# Design review: a nanobody against an LprI family protein

The target was a lysozyme inhibitor LprI family protein from Limnobacter sp.

Target sequence: MKGLKELVTVISLFLPLFANAGECKRLNSDKSKLNALIKQIEADKTLDPKVAQLLTGNQKVWLEYANSQLKLMYPDDDLQLEYGTVYPECACSELVRLYEIRIKELSRWTHPEPEGEVCTGSLPTGSR

Starting nanobody, numbered sequentially along the chain: EVQLVESGGGLVQAGGSLRLSCVASGIDLENHFNAWYRQPPGNERDWVATIIDGLARYADSVKGRFTVSRDNAKNTLYLQMNSLEPEDTATYYCWDYDEDIWGQGTLVTVSS

The two are predicted to dock like this:
């Protein structure tokens, strides 16, 4: 079966398997969106200034959670044996899912809640 | 021109340490899925380590001895190799999954 292994190796060298790095490119786009959103929140003078003070640490804890979640989903460290050559795409796909949830979560500080809404805390409120 | 260039390889005694560098030009490594592979003489290329979003994973044969990291300001991927063994002798390659590019490799020889 050495011929099959050599064939796979040759195919990997010539094929842009990595032209299917779509999820990793999407992840880079989502990271840029999240970074821009964080900067927008930090620069918004209409928000409680404590939001900016807390956000850096809050985001650090969130990144630790995201990494922990990825390990939970792919717990075996022998990635080549257990998950094969698709692991980079799969890892990026899971991170995309987490980043998109996080972007939606933090976007709450950029969109006013309806006037009269309770339990808003530091979230902006208004009908504008 | 997009390229990855490894350096830091050489001859080292068993038990020693080396730090490999992979400097990228033409692309920005920040937030990419990066990896180290190695090819022992006369053998196939084997996975060593990956790093994505700060999460590092390692092949069992190197876990606890090798550390992958990235310095975004220098656009450089690193592999710190401690407690080297003769079985670690190989040409080491860095890989950027996002752009599917490989470096030319740097030879590490570990003598007993």
């Amino acid at each position: 079966m050495k011929g099959l292994k050599e064939l796979v190796t040759v195919i990997s060298l010539f094929l842009p398997l990595f032209a299917n790095a779509g999820e990793c490119k999407r992840l880079n786009s989502d990271k840029s969106k999240l970074n821009a959103l964080i900067k927008q929140i930090e620069a918004d003078k209409t928000l409680d200034p404590k939001v900016a003070q807390l956000l850096t640490g809050n985001q650090k804890v969130w990144l630790e959670y995201a990494n922990s979640q990825l390990k939970l989903m792919y717990p075996d460290d022998d990635l080549q044996l257990e998950y094969g050559t698709v692991y980079p795409e799969c890892a990026c796909s899971e991170l995309v899912r987490l980043y998109e949830i996080r972007i939606k979560e933090l976007s709450r500080w950029t969109h006013p809640e309806p006037e009269g809404e309770v339990c808003t805390g530091s979230l902006p409120t208004g009908s504008r | 021109e997009v390229q990855l260039v490894e350096s830091g390889g050489g001859l080292v005694q068993a038990g020693g340490s080396l730090r490999l560098s992979c400097v990228a030009s033409g692309i920005d490594l920040e937030n990419h899925f990066n990896a180290w592979y190695r090819q022992p003489p006369g053998n196939e290329r084997d996975w060593v380590a990956t790093i994505i979003d700060g999460l590092a994973r390692y092949a069992d044969s190197v876990k606890g001895r090798f550390t992958v990291s990235r310095d975004n300001a220098k656009n450089t991927l690193y592999l710190q190799m401690n407690s080297l063994e003769p079985e670690d002798t190989a040409t080491y390659y860095c890989w950027d999954y996002d752009e599917d590019i490989w470096g030319q490799g740097t030879l590490v020889t570990v003598s007993s």

All structures and binding outcomes here were predicted by computation rather than measured.

## The CDR1, CDR2 and CDR3 loops

The first design carried F33I in CDR1, and in silico its affinity declined relative to the starting nanobody, which served as the reference. Isoleucine kept the position hydrophobic but replaced a flat ring with a branched chain. Neither binder could be placed reliably on the target, so no contact explained the decline.

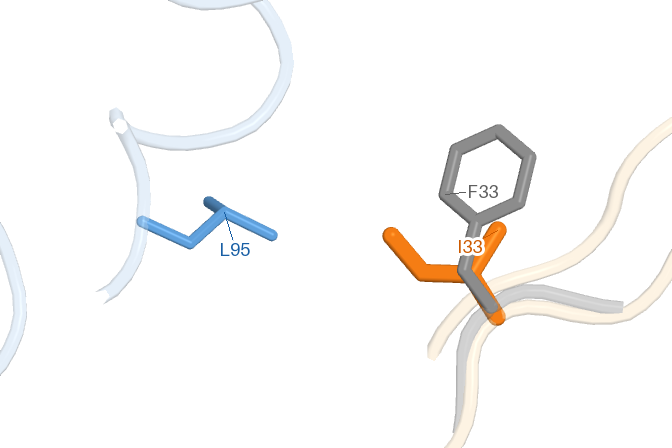
F33I near target Leu95, with the old binder laid onto the new pose, the old side chain in gray, the new one in orange and the target in blue. Throughout, dashed lines are the polar contacts of just the one model drawn; some don't hold up in repeat predictions, and the text doesn't count them.

The binder bearing N31Q, also in CDR1, was predicted to stick to the target worse than the reference. Glutamine carried the same amide one carbon farther from the backbone. With both binding modes uncertain, the cost of that extra reach went unexplained.

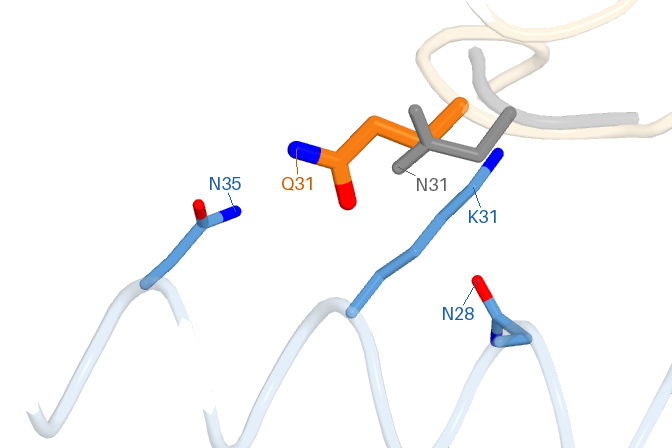
N31Q with target Asn28, Lys31 and Asn35.

For D100R in CDR3, the prediction was that binding roughly held. Reversing the charge did not give the nanobody a well-defined place on the target, and the mutation was not kept.

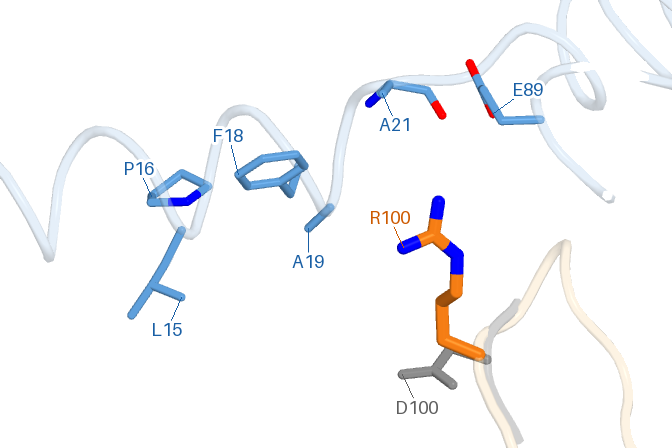
D100R with target Leu15, Pro16, Phe18, Ala19, Ala21 and Glu89.

Introducing F33V, D53E, Y58K and E99L together gave looser predicted binding. The design removed aromatic rings from CDR1 and CDR2, lengthened an acid in CDR2 and made a CDR3 acid hydrophobic. No dependable complex emerged, and the loss could not be assigned to any one mutation.

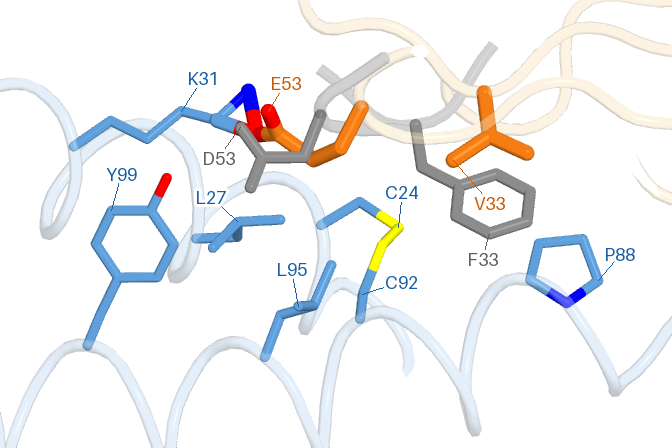
D53E and F33V with target Cys24, Leu27, Lys31, Pro88, Cys92, Leu95 and Tyr99.

The computed affinity of a design combining N31H, F33W, T50I and E99D fell below that of the reference. Here CDR1 grew bulkier, CDR2 lost a hydroxyl and the CDR3 acid was shortened. The placement was again too uncertain to show which change mattered.

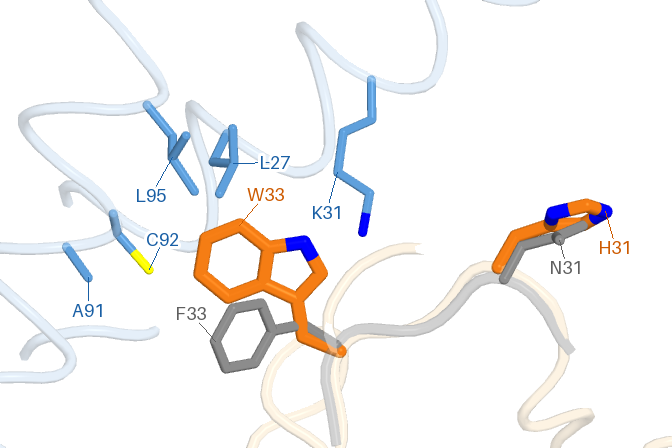
F33W and N31H with target Leu27, Lys31, Ala91, Cys92 and Leu95, the old binder laid onto the new pose.

The binder bearing F33M, T50D, L55R and Y58D was expected to hold the target less well than the reference. It swapped the CDR1 ring for a flexible chain and added several charges to CDR2. Charges are costly to bury without partners, but there were no trustworthy contacts to test that explanation.

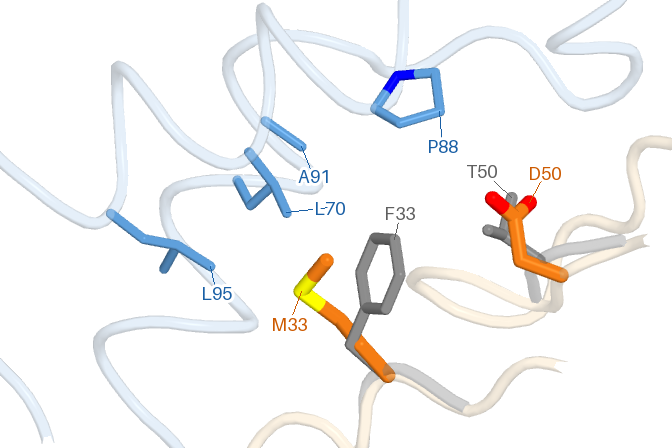
F33M and T50D with target Leu70, Pro88, Ala91 and Leu95, the old binder laid onto the new pose.

With W95H, at the base of CDR3, predicted binding stayed about level. Histidine offered a smaller, more polar ring than tryptophan, but the binding mode remained unresolved and the reference was unchanged.

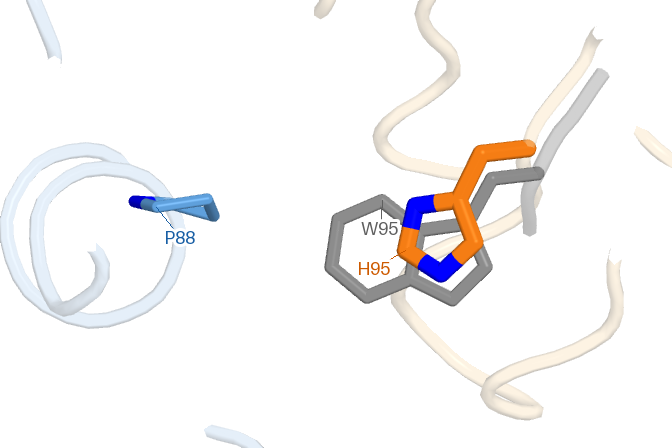
W95H with target Pro88.

Making G54N, L55Q and R57H in CDR2, along with D100H in CDR3, loosened modelled binding. CDR2 gave up a flexible glycine, a hydrophobic leucine and a long, positive arginine at once. The models could not separate these effects or tie them to contacts.

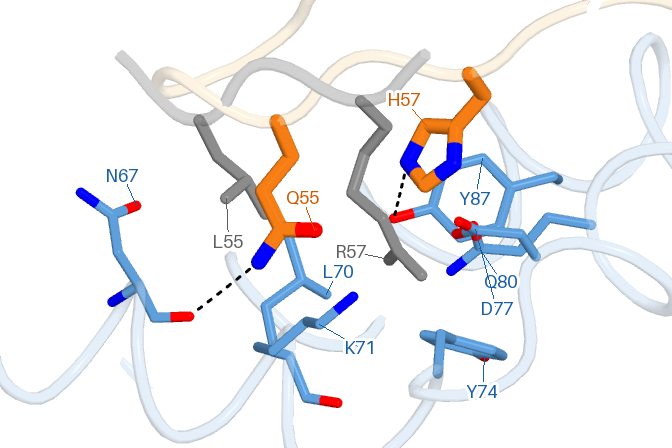
R57H and L55Q with target Asn67, Leu70, Lys71, Tyr74, Asp77, Gln80 and Tyr87.

In silico, the F33G design lost affinity relative to the reference, which was still the starting nanobody. Glycine removed the side chain and would have made the backbone more flexible. No reliable contacts were available, but together with F33I the result suggested that the phenylalanine ring was useful.

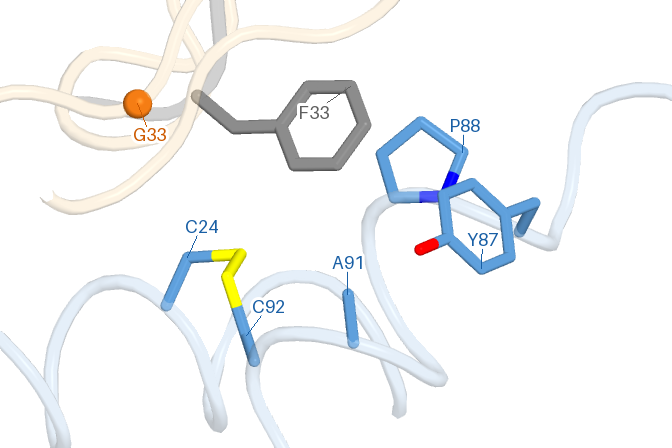
F33G with target Cys24, Tyr87, Pro88, Ala91 and Cys92.

## CDR3 and the target surface around Cys24 and Pro88

The binder bearing A56I, Y58F, D98E and D100R was predicted to stick better than the reference, and it took up a defined position on the target. In CDR3, Glu98 lay against target Cys24 and Lys25, while Arg100 only grazed target Ala19. In CDR2, Phe58 brushed target Asp77 and Ile56 made no lasting contact.

Glutamate's longer chain may have helped CDR3 reach the target helix, where a lysine would favor an acid. No design isolated D98E, however, and D100R alone had made little difference, so the gain belonged to the set. All four mutations were carried forward in the new reference.

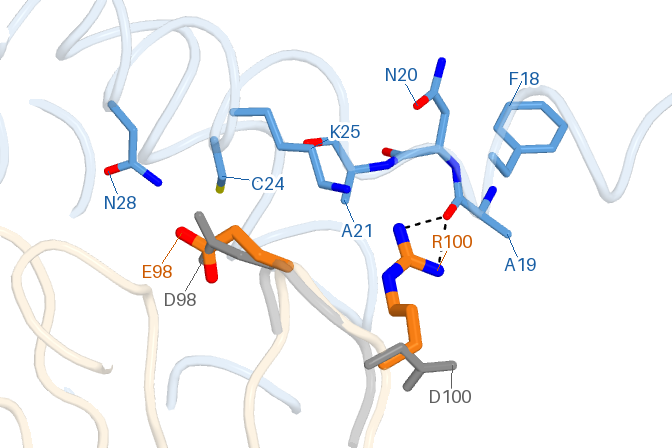
D98E and D100R with target Phe18, Ala19, Asn20, Ala21, Cys24, Lys25 and Asn28.

For Y97K in CDR3, the predicted consequence was much weaker binding. The binder's Tyr97 had rested against target Cys24, Pro88 and Glu89, and hydrogen-bonded to that glutamate. With lysine, the nanobody no longer had a reliable placement. Although lysine could in principle pair with the acid, the cysteine and proline probably needed the broad face of a ring.

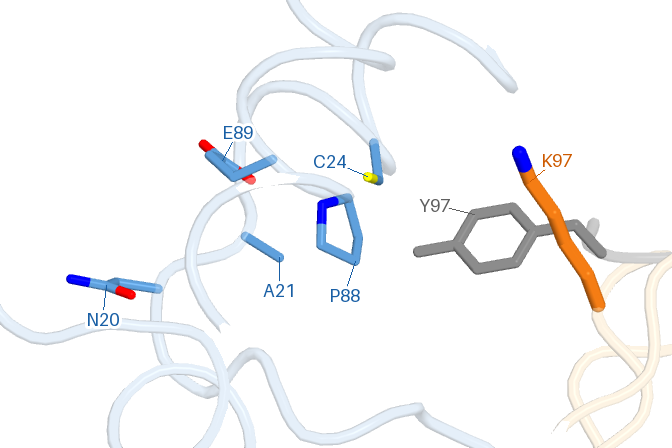
Y97K with target Asn20, Ala21, Cys24, Pro88 and Glu89.

Introducing W95H into this reference gave far tighter predicted binding. The binder's Trp95 had leaned on target Pro88, whereas His95 made no persistent contact, and the gains appeared elsewhere. Binder Phe33 picked up target Ala91 and left target Tyr87, and framework Asp60 gained a backbone hydrogen bond with target Asp78. Binder Asn31 exchanged its packing and earlier hydrogen bond with target Lys31 for a backbone hydrogen bond.

The smaller ring may have let the nanobody seat itself more comfortably. Because the same mutation had been about neutral in the starting sequence, its benefit apparently depended on one or more of the four mutations adopted since. This design became the reference.

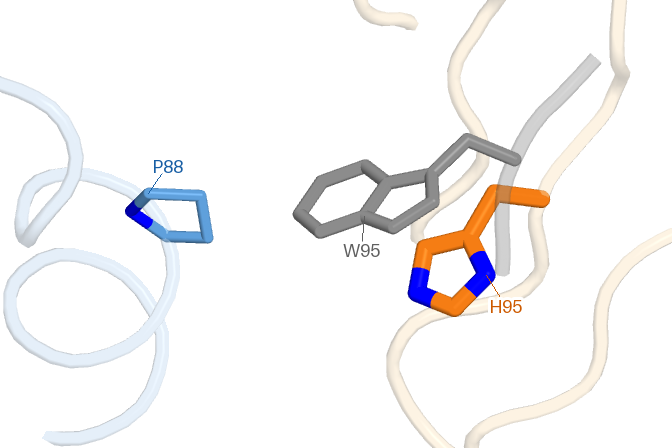
W95H with target Pro88.

The computed affinity of the L55T, F58Y, Y97L and E99I design dropped far below that of the reference, and the nanobody sat differently. Binder Leu55 had nestled against target Asn67, Leu70 and Lys71, and binder Tyr97 against target Cys24 and Pro88. Their replacements made no consistent contact, nor did Tyr58.

Binder Glu99 had formed a salt bridge with target Lys25 and a hydrogen bond to target Asn28. Ile99 instead lay on target Ala91 and Cys92, with a backbone hydrogen bond to target Tyr87. These new contacts apparently did not repay what the combined mutations had removed.

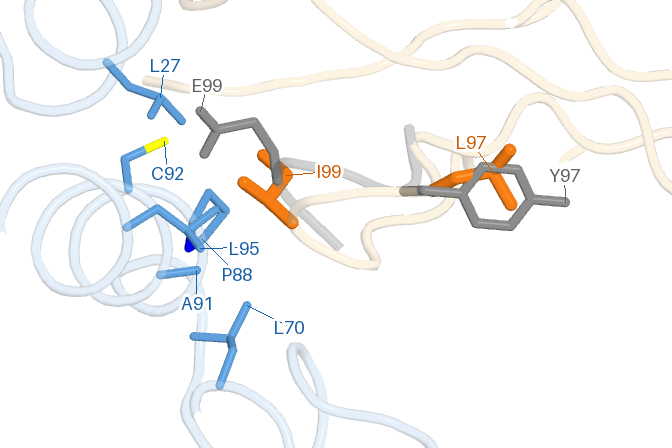
E99I and Y97L with target Leu27, Leu70, Pro88, Ala91, Cys92 and Leu95, the old binder laid onto the new pose.

## CDR2 and the target helix and loop around Lys71

The binder bearing R57F was predicted to stick far worse than the reference. Its Arg57 had stretched along target Lys71 and Leu79 and hydrogen-bonded to the backbone of target Tyr74 and Asp76. Phenylalanine could supply nonpolar surface but no side-chain hydrogen bonds, and the design had no dependable pose. The loss suggested that this target loop needed a donor with enough reach to meet its backbone carbonyls.

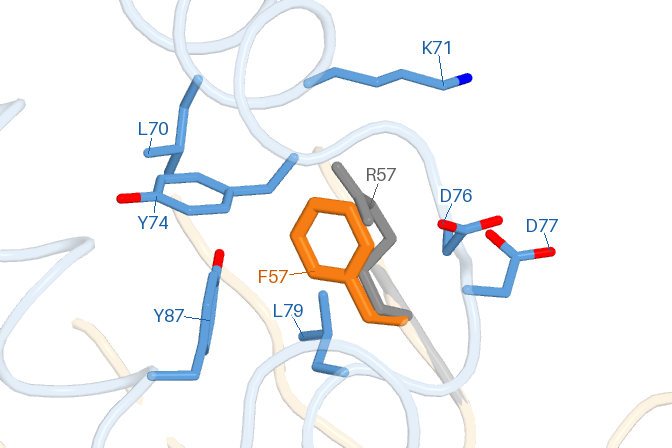
R57F with target Leu70, Lys71, Tyr74, Asp76, Asp77, Leu79 and Tyr87, the variant laid onto the earlier design's pose.

With L29F, L55F, I56P and R100D, predicted binding worsened. Binder Phe55 kept target Asn67 and reached target Glu64, but lost leucine's contacts with target Leu70 and Lys71. Binder positions 29 and 56 had no stable contact before or after, and Asp100 lost arginine's faint touch on target Ala21 and Lys25. Poorer hydrophobic packing at position 55 was a plausible cause, though proline could also have distorted CDR2.

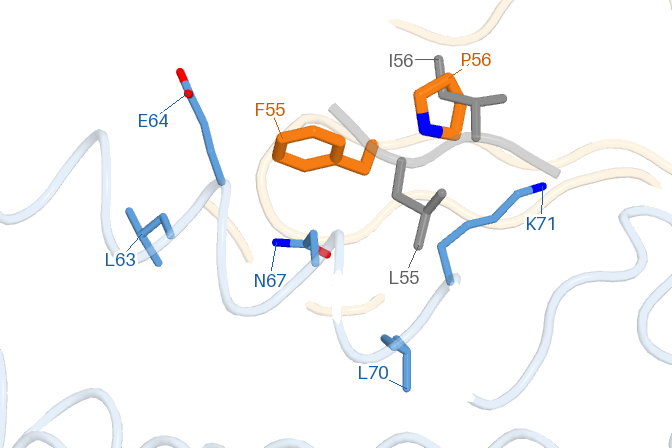
L55F and I56P with target Leu63, Glu64, Asn67, Leu70 and Lys71.

## CDR1 and the target patch around Ala91

Introducing F33L gave much looser modelled binding. In the reference, the binder's Phe33 covered target Pro88, Ala91 and Cys92, while the leucine design could not be placed with confidence. These small, nonpolar target residues seemed to suit a flat ring. That reading agreed with the earlier losses for isoleucine and glycine. Designs with valine, methionine or the larger tryptophan had also fared worse, although each carried other mutations.

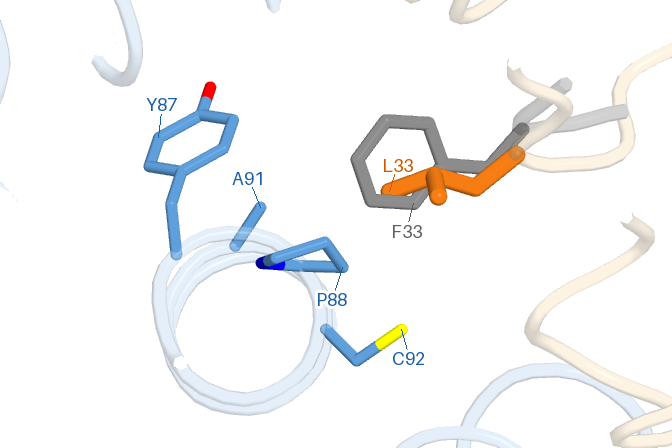
F33L with target Tyr87, Pro88, Ala91 and Cys92.

## The target helices bearing Lys31 and Asn67

In silico, affinity declined steeply from the reference for the design carrying I52S, D53P, Y97L and E99T. Binder Ile52 had only skimmed target Lys31, Asn67, Leu70 and Leu95, but binder Asp53 had made a hydrogen bond to target Asn67 that a proline side chain could not. CDR3 also gave up the ring over target Cys24 and Pro88 and the acid paired with target Lys25. No clear binding mode remained, and any of these losses could have contributed.

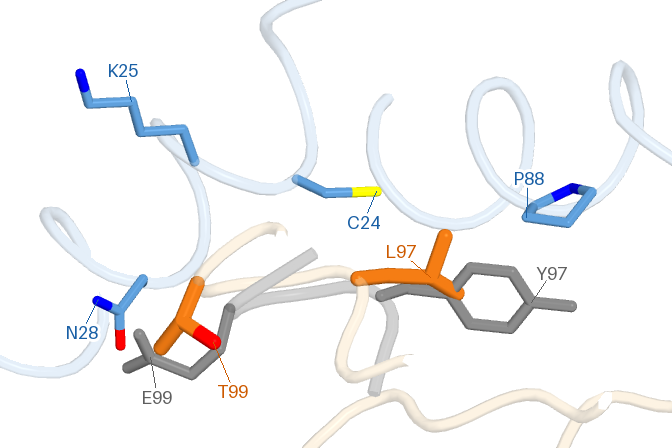
Y97L and E99T with target Cys24, Lys25, Asn28 and Pro88.

The binder bearing I52F, L55Y, F58Y and E98D was expected to grip the target far less well than the reference, and its placement became uncertain. Binder Glu98 had run along target Leu27, Asn28 and Lys31, forming a salt bridge with the lysine. Aspartate kept the charge but may have been too short. The larger rings at binder positions 52 and 55 could equally have crowded the target helix around Asn67 and Leu70.

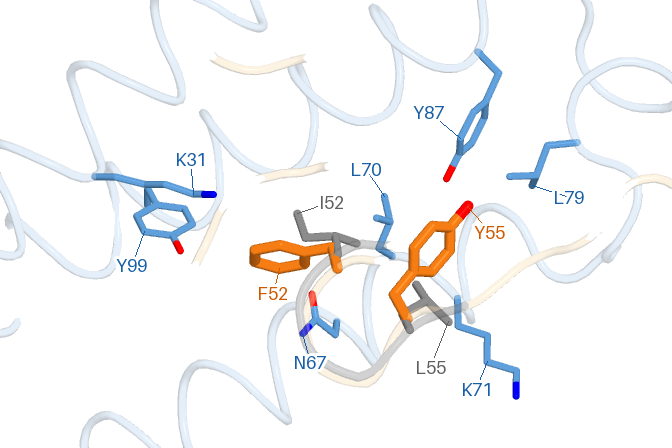
L55Y and I52F with target Lys31, Asn67, Leu70, Lys71, Leu79, Tyr87 and Tyr99, the variant laid onto the earlier design's pose.

For N31L, F58L, E98P and E99Q, the prediction was a large loss of binding. Binder Pro98 touched only target Cys24 and Gln99 had no lasting contact, so the CDR3 salt bridges to target Lys31 and Lys25 were gone. Framework Asp60 lost its backbone hydrogen bond with target Asp78, and binder Leu58 merely brushed target Asp77.

There were new contacts too. Binder Leu31 kept the backbone hydrogen bond to target Lys31 and added packing there, binder His32 packed against and hydrogen-bonded to target Asn28, and binder Asp53 formed a salt bridge with target Lys31. They did not compensate, which pointed to the CDR3 acids as important, although proline may also have reshaped that loop.

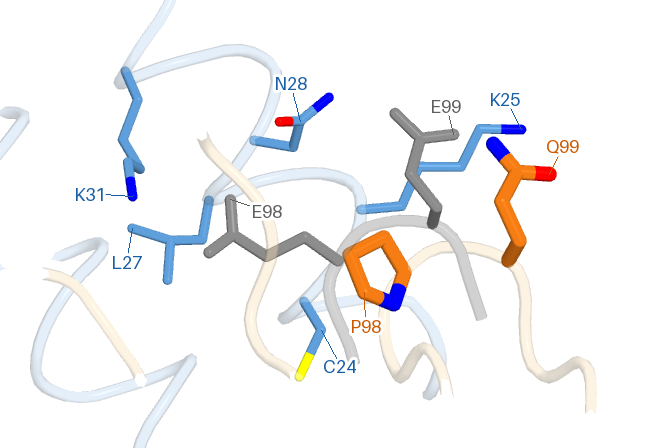
E98P and E99Q with target Cys24, Lys25, Leu27, Asn28 and Lys31.

## The whole interface

The best design overall carried A56I, Y58F, W95H, D98E and D100R. It was predicted to bind far better than the starting nanobody, with moderate confidence in the modelled interface.

Final sequence: EVQLVESGGGLVQAGGSLRLSCVASGIDLENHFNAWYRQPPGNERDWVATIIDGLIRFADSVKGRFTVSRDNAKNTLYLQMNSLEPEDTATYYCHDYEERIWGQGTLVTVSS

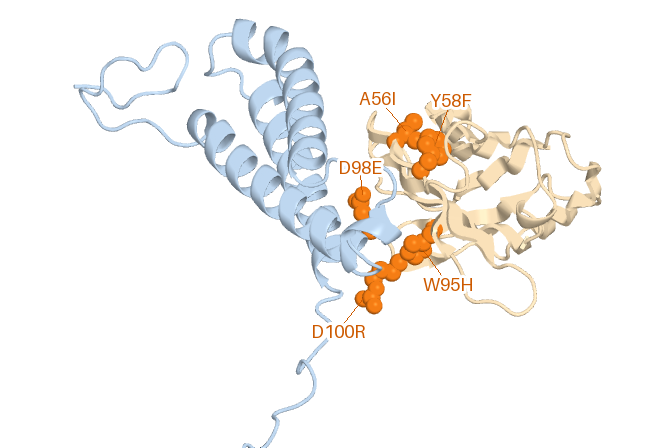
The whole final complex, with the target in pale blue, the binder in pale orange and the side chains that differ from the start as orange spheres.

The predictions favored aromatic rings over the target's nonpolar patch of Cys24, Pro88, Ala91 and Cys92, supplied by binder Phe33 and Tyr97. They also favored a long hydrogen-bond donor, binder Arg57, reaching the backbone of target Tyr74 and Asp76. These positions had the firmest support, since a single mutation at each caused a large predicted loss.

Around them, the models favored long acids at binder positions 98 and 99 for target Lys31 and Lys25, a medium aliphatic chain at 55 against target Leu70 and Lys71, and a hydrogen-bonding aspartate at 53 for target Asn67. That evidence came from combined mutations and was less certain. Binder Asn31 added a backbone hydrogen bond to target Lys31. The framework also took part, though it was never varied: Trp47 lay on target Asp78, Leu79 and Gln80, Lys63 paired with target Asp77, and Asp60 made a backbone hydrogen bond with target Asp78 despite their like charges.

At binder position 95, the predictions preferred histidine to tryptophan once the other four mutations were present, even though histidine made no stable contact. They argued against replacing the rings at 33 and 97 with nonaromatic chains or putting a nonpolar ring at 57 and, more tentatively, against enlarging 52 and 55, adding prolines to the contact loops, or shortening or neutralizing the CDR3 glutamates.